# Side-chain replacements in a minibinder against a thioesterase domain-containing protein

The target is a thioesterase domain-containing protein from Betaproteobacteria.

Target sequence: MDATSDQTLEQWQKKLSFLPYNRELDLRFGELTERGCILRLPYRPELIGDPESGALHVGAIAALVDTTFGYAVHRRLSERRGFATLDLRIEHLQRSTAGQDILCVGDCHKLTANVAFVRGSVYHDDPGAAIATGVGIYMFTGGATPMAARETE

Starting minibinder sequence: SLILVYVVIRDKNGLTVEFFLDSDYDDLSDEEVVEEVMEEIKNIVKNMPDPDDVKIKIEVMVDKDDETKSATLEDADIEEAEEFLKKIILN

Backbone model:
């Protein structure tokens, strides 16, 4: 392990909090992993989707998943590259529990020249008791095509 | 020091393109940050369906010597964006 990994958790939090969407949700970095990261969404009444149960709005869960998966891709990049969500699918398995934060783990398990593939889940304490699971595909948008064997732009 | 730049470019039809630059990612100098951001803005605008009528939003944070300063530019053209970045990052 190099010192960059430990130093970067604070730096990644600062970067996370810089973007307006993340600031509005008060998103927190929990951990950097080998192929991704874990983010935390603190429970807040403003994010309740079902007043009776206190469960968080599915839109907040989706935002957490999309952000976590995007940072999982960034975690694996050796250079800055723009990318866009090509496909994001979320399977909502059960309601979140009132008053409890949610975590999302993102695992960028495959990275090609043009596309990154991410999978993960949303949970309170136990990843095995997932609130939601997801798969995402992200397309790199910088330049026309990264080409090992062809002329570049 | 750490420089973060968030850019939103919108044309008159509502098409929006965003990007984010982190100076630590490529070990960029202050001047290189301005150059990279402006190059990306120009590249994005050139490739948009309606490049003649875009509006640019920029948020910048500079974190240096235990001081953090930030500023936001709204509804700018390319020339205003460049002047803003130079003022905030290079001064």
């Amino acid at each position: 392990m190099d010192a960059t990994s430990d130093q970067t958790l604070e730096q990644w939090q600062k970067k996370l909090s810089f973007l307006p969407y993340n600031r509005e949700l008060d998103l927190r970095f929990g951990e950097l992993t080998e192929r991704g990261c874990i983010l935390r969404l603190p429970y807040r009444p403003e994010l309740i989707g079902d007043p009776e149960s206190g469960a968080l709005h599915v839109g907040a869960i989706a935002a957490l998943v999309d952000t976590t998966f995007g940072y999982a891709v960034h975690r694996r990049l050796s250079e800055r590259r723009g990318f866009a969500t090509l496909d994001l699918r979320i399977e909502h398995l059960q309601r979140s529990t009132a008053g409890q934060d949610i975590l999302c783990v993102g695992d960028c398990h495959k990275l090609t020249a043009n596309v990154a593939f991410v999978r993960g889940s949303v949970y309170h304490d136990d990843p095995g008791a997932a609130i939601a699971t997801g798969v995402g595909i992200y397309m790199f948008t910088g330049g026309a095509t990264p080409m090992a064997a062809r002329e570049t732009e | 020091s750490l420089i973060l730049v968030y850019v939103v470019i919108r044309d008159k039809n509502g098409l929006t393109v965003e990007f984010f630059l982190d100076s630590d990612y490529d070990d960029l100098s202050d001047e290189e940050v301005v150059e990279e951001v402006m190059e990306e803005i120009k590249n994005i605008v050139k490739n948009m369906p309606d490049p003649d009528d875009v509006k640019i939003k920029i948020e910048v944070m500079v974190d240096k010597d235990d001081e953090t300063k930030s500023a936001t530019l709204e509804d700018a053209d390319i020339e205003e964006a460049e002047e803003f970045l130079k003022k905030i990052i290079l001064n």

All structures and binding outcomes described here were predicted by computer, and none was measured experimentally.

## Trial 1: E59V and S70Y

Replacing E59 with valine and S70 with tyrosine gave a far better predicted binder than the starting design. In the binder's third strand, E59 had lain against target F18 and P20 and formed a salt bridge with R23. V59 gave up that bridge and rested on target F18 and L19. In the fourth strand, S70 had made no lasting contact with the target, whereas Y70 reached F18.

The binder also shifted. Its V17 gained contacts with target G82, F83 and T141, while its Y6 left P20 and its Y25 stopped resting against E79 and R80. Better burial of the hydrophobic patch around target F18 probably outweighed these losses, although neither replacement could be credited alone. Both were carried forward in the running best.

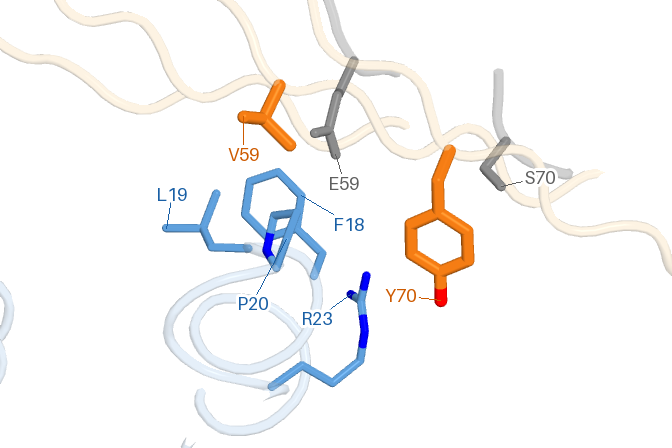
E59V and S70Y are shown with old side chains in gray, new ones in orange, and target F18, L19, P20 and R23 in blue. Here and below, any dashes link polar atoms that lie close in one sampled model; a bond that most other predictions lack is treated as absent in the text.

## Trial 2: E18F

With E18F, in the binder's second strand, predicted affinity fell sharply from that of the running best. E18 had hydrogen-bonded to target H74, lain against F83 and paired with F83 backbone to backbone. The variant could not be placed reliably on the target, so its contacts were unknown. Phenylalanine cannot supply glutamate's side-chain hydrogen bond, and its rigid ring may have crowded the backbone pairing. The running best kept E18.

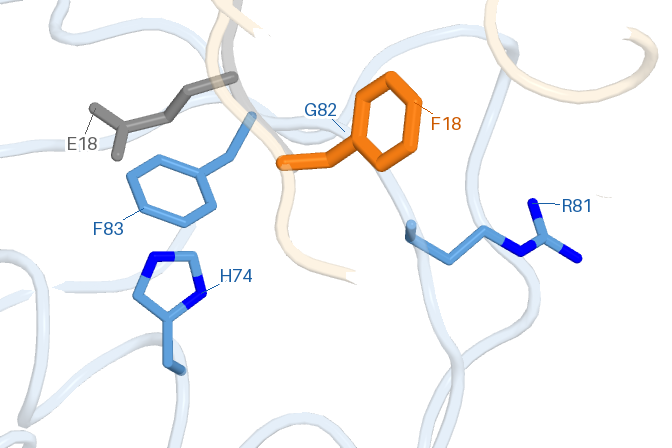
The E18F variant is laid onto the earlier design's pose beside target H74, R81, G82 and F83.

## Trial 3: Y6W

The first-strand replacement Y6W was inferior to the running best by the score. Tryptophan touched target F18 and L19, just as tyrosine had, so the larger ring found no new partner. Elsewhere, binder V17 lost its contact with target F83, and binder E18 lost its hydrogen bond to H74. The extra bulk may have nudged the neighboring strand away from the target. Y6 was retained.

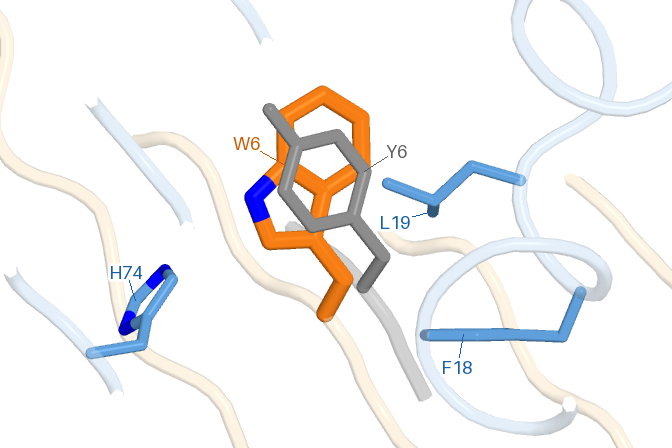
Y6W is shown with target F18, L19 and H74.

## Trial 4: D26E

Predicted affinity rose when D26, in a binder loop, was replaced with glutamate. Both residues lay against target R80 and formed a salt bridge with it, so the contacts alone did not explain the gain. Glutamate carries the same charge on a side chain one methylene longer, which may have let it meet the arginine with less strain. D26E joined the running best.

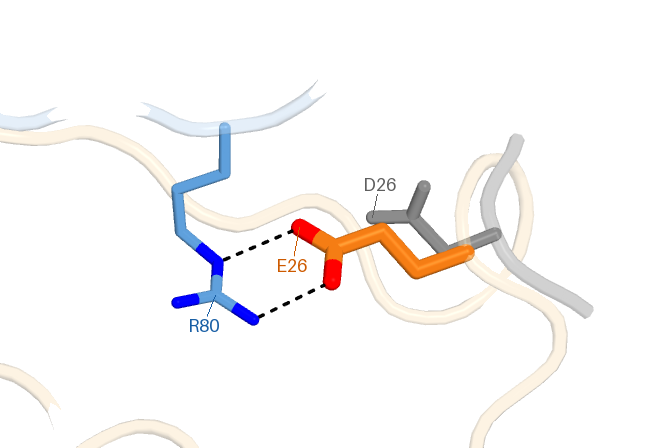
D26E is shown beside target R80.

## Trial 5: L2K and E26D

The combination of L2K and E26D made a much poorer predicted binder than the running best. L2, in the first strand, had rested on target K14, and E26 had been paired with R80. The variant had no dependable placement. Lysine at position 2 would bring a positive charge close to target K14, where repulsion was plausible. Because the design from trial 1 had docked with D26 and differed from this variant only at position 2, the lysine probably added to the cost of shortening the acid. Neither replacement was kept.

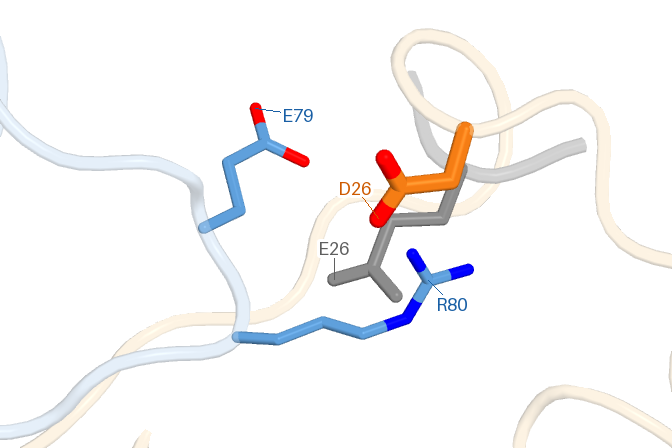
E26D is shown with target E79 and R80.

## Trial 6: V17T and K57I

Together, V17T and K57I were far inferior to the running best by the score. V17, in the second strand, had sat against target G82 and T141, while K57, in the third, had no consistent target partner. The prediction left the variant's position uncertain. Threonine resembles valine in shape but exchanges a methyl for a hydroxyl, which is costly to bury without a hydrogen bond. That might account for the loss, but an effect of K57I on the binder's fold or charge could not be excluded. Both were discarded.

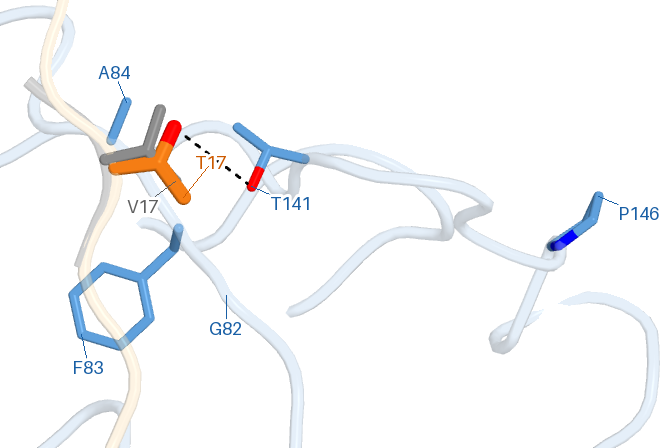
V17T is shown among target G82, F83, A84, T141 and P146.

## Trial 7: E40M

E40M, in the binder's first helix, caused a large fall in predicted affinity relative to the running best. E40 had formed a salt bridge with target R80, and with methionine in its place no trustworthy arrangement of the complex emerged. Methionine is long and flexible but uncharged, so the result suggested that this position needed its negative charge even though binder E26 also served R80. E40 stayed.

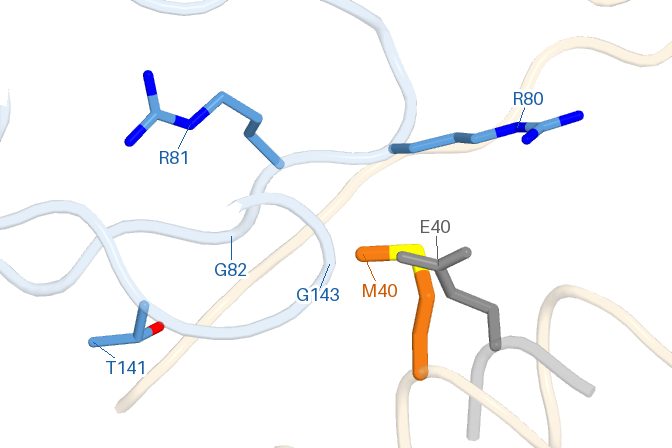
E40M is shown with target R80, R81, G82, T141 and G143.

## Trial 8: E82K

Replacing E82, in the binder's second helix, with lysine produced a better predicted binder than the running best. Neither side chain maintained contact with the target, so no direct interaction explained the improvement. The charge reversal may have acted through the helix or the binder's overall electrostatics. E82K was carried forward.

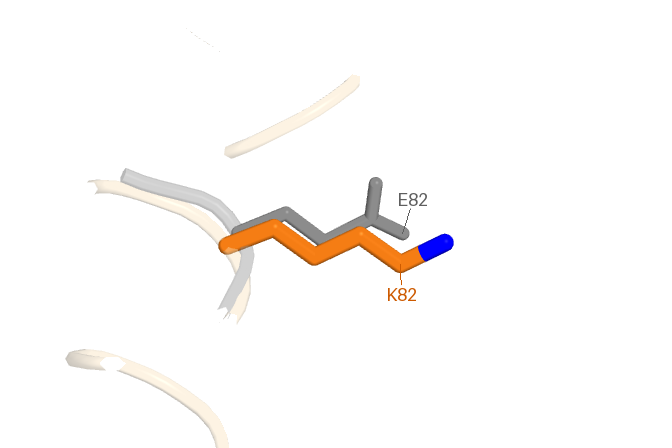
E82K is shown with no target residue near enough to be drawn.

## Trial 9: E40M

Made in the running best that now carried K82, E40M was far inferior by the score. The replacement again removed the acid that had bridged from the first helix to target R80, and again the binder could not be positioned with confidence. Agreement between the two backgrounds strengthened the inference that this charge pair mattered. The glutamate was retained.

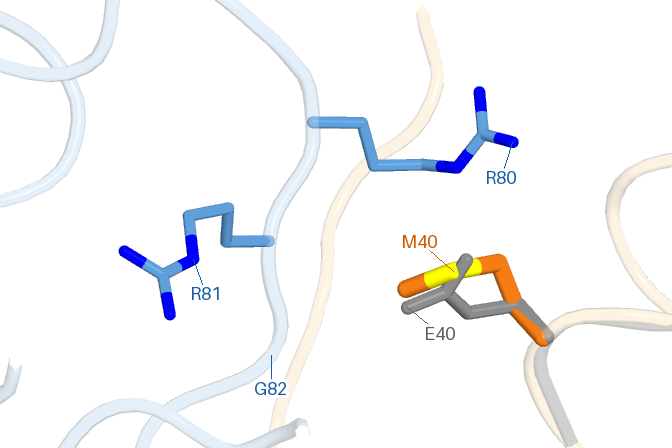
The E40M variant is laid onto the earlier design's pose near target R80, R81 and G82.

## Trial 10: M61S

With M61S, in the third strand, predicted affinity was essentially unchanged from the running best. Methionine had touched target F18, and the much smaller serine still did. The long hydrophobic side chain therefore seemed dispensable, perhaps because binder L4, Y6, V59 and Y70 also covered that ring. As the replacement offered no clear gain, M61 remained.

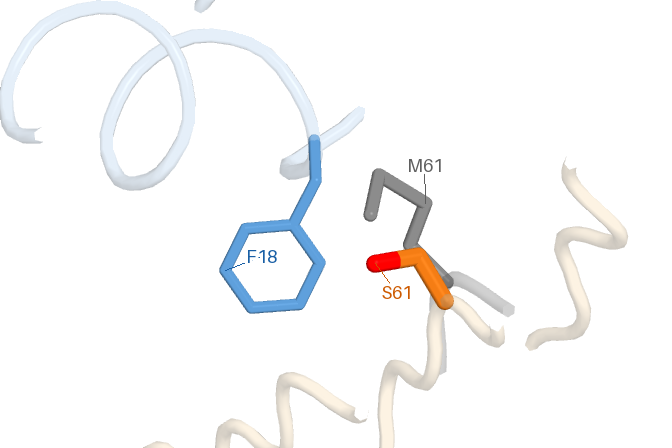
M61S is shown beside target F18.

## Trial 11: L4V and E26D

Predicted affinity fell steeply when L4V and E26D were introduced into the running best. L4, in the first strand, had nestled against target K14, K15 and F18, and E26 had bridged to R80. No reliable docking was obtained for the variant. Valine keeps leucine's hydrophobic character but has less reach, so it may have left a gap beside the ring and the lysines' hydrocarbon stems. E26D also undid an earlier gain, and the two effects could not be separated. Neither replacement was adopted.

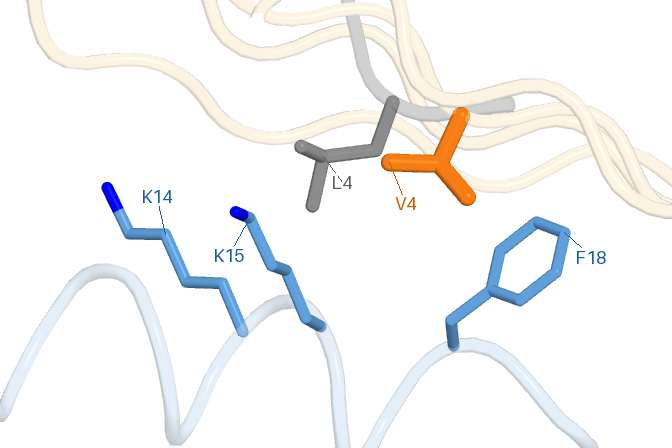
L4V is shown with target K14, K15 and F18.

## Trial 12: L2F and M61L

The variant carrying L2F and M61L was a much poorer predicted binder than the running best. In the binder's sheet, L2 had only grazed target K14, and M61 had lain against F18. Where the variant would sit remained unresolved. Since serine had been tolerated at position 61, a specific need for methionine was unlikely. The phenylalanine ring or the branched leucine might instead have caused crowding, but the trial could not show which. The running best was unchanged.

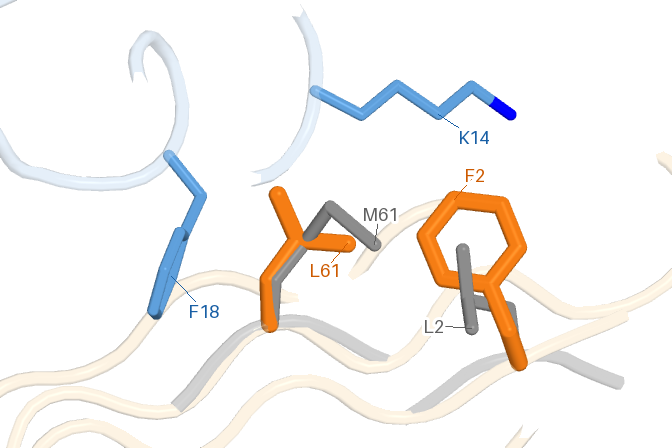
The variant with L2F and M61L is laid onto the earlier design's pose beside target K14 and F18.

## Trial 13: E18F

E18F, now tested alongside E26 and K82, was far inferior to the running best by the score. As in trial 2, the glutamate had hydrogen-bonded to target H74 and engaged F83 through both close contact and backbone pairing, whereas the variant lacked a credible placement. The repetition suggested that a bulky nonpolar ring suited this position poorly, despite the aromatic target residue next to it. E18 was kept.

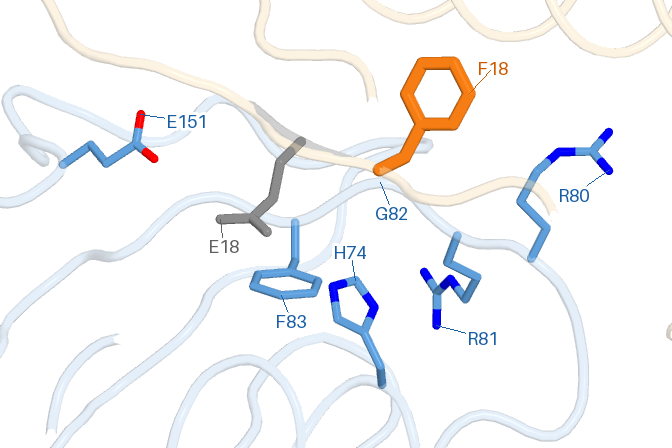
The E18F variant is laid onto the earlier design's pose with target H74, R80, R81, G82, F83 and E151.

## Trial 14: T16P and D63E

With T16P and D63E, predicted affinity rose above that of the running best. T16, in a binder loop, had brushed target F83, A84 and T85, and P16 stayed in light contact with F83 and A84. In the third strand, E63 preserved the salt bridge that D63 had made with target K14. Binder L15 also gained a contact with target L86.

Proline restricts the backbone and may have held the loop so that L15 could reach its partner, while the longer acid may have met K14 more comfortably. Neither replacement was tested alone, and both entered the running best.

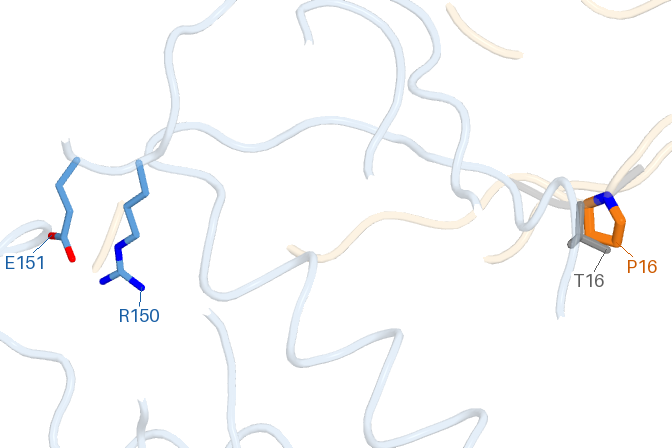
T16P is shown with target R150 and E151.

## Trial 15: E26D and E63V

Combining E26D with E63V gave a far poorer predicted binder than the running best. Loop residue E26 had formed a salt bridge with target R80, and third-strand E63 another with K14. The variant's position on the target was too uncertain to interpret. Valine cannot pair with a lysine's charge, and aspartate had already been the less favored acid at position 26. Both changes probably contributed, in unknown proportions, and neither was kept.

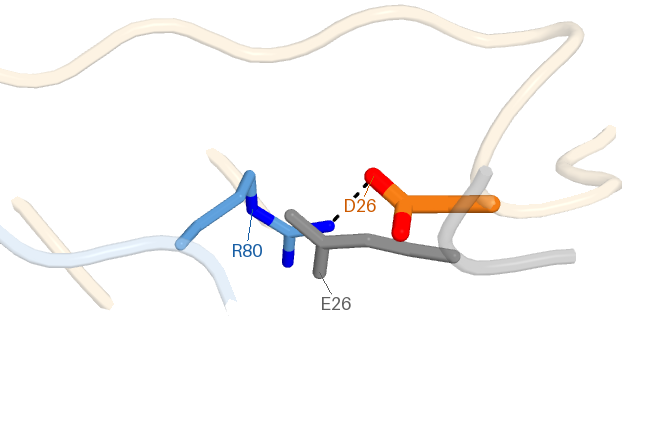
E26D is shown beside target R80.

## The design with T16P, D26E, E59V, D63E, S70Y and E82K

The best design overall came from trial 14. It was a far better predicted binder than the starting design, and its interface was modelled with confidence.

Final minibinder sequence: SLILVYVVIRDKNGLPVEFFLDSDYEDLSDEEVVEEVMEEIKNIVKNMPDPDDVKIKIVVMVEKDDETKYATLEDADIEEAKEFLKKIILN

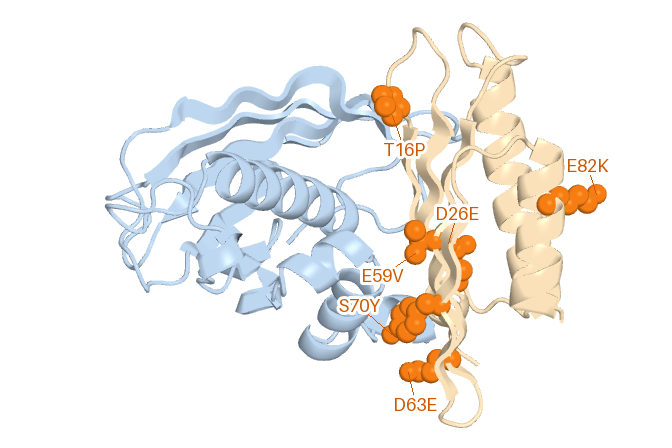
The whole final complex is shown with the target in pale blue, the binder in pale orange and the side chains that differ from the start as orange spheres.

## What the predictions favor against this target

The predictions favored hydrophobic and aromatic side chains around target F18, supplied by binder L4, Y6, F20, V59, M61 and Y70, with Y6 and V59 extending over L19. Extra bulk was not a benefit in itself: tryptophan at position 6 was disfavored, while serine at 61 was tolerated.

Along the target strand containing F83, the final model paired the backbone of binder E18 with F83, set V17 against G82, F83 and T141, and placed L15 on A84 and L86. Glutamate was strongly favored over phenylalanine at position 18, although its hydrogen bond to target H74 was absent from the final model.

The target's basic residues called for acids. Binder E26, E36 and E40 surrounded R80, D22 paired with K15, and E63 paired with K14. The clearest evidence supported keeping the charge at position 40 and choosing glutamate over aspartate at 26. Lysine at binder position 82 was also favored, for reasons the interface did not reveal.

The predictions thus argued against E40M, E18F, Y6W and E26D. They also gave grounds for caution with lysine or phenylalanine at position 2, valine at 4 or 63, threonine at 17, isoleucine at 57 and leucine at 61, although each of these was tested only alongside another replacement.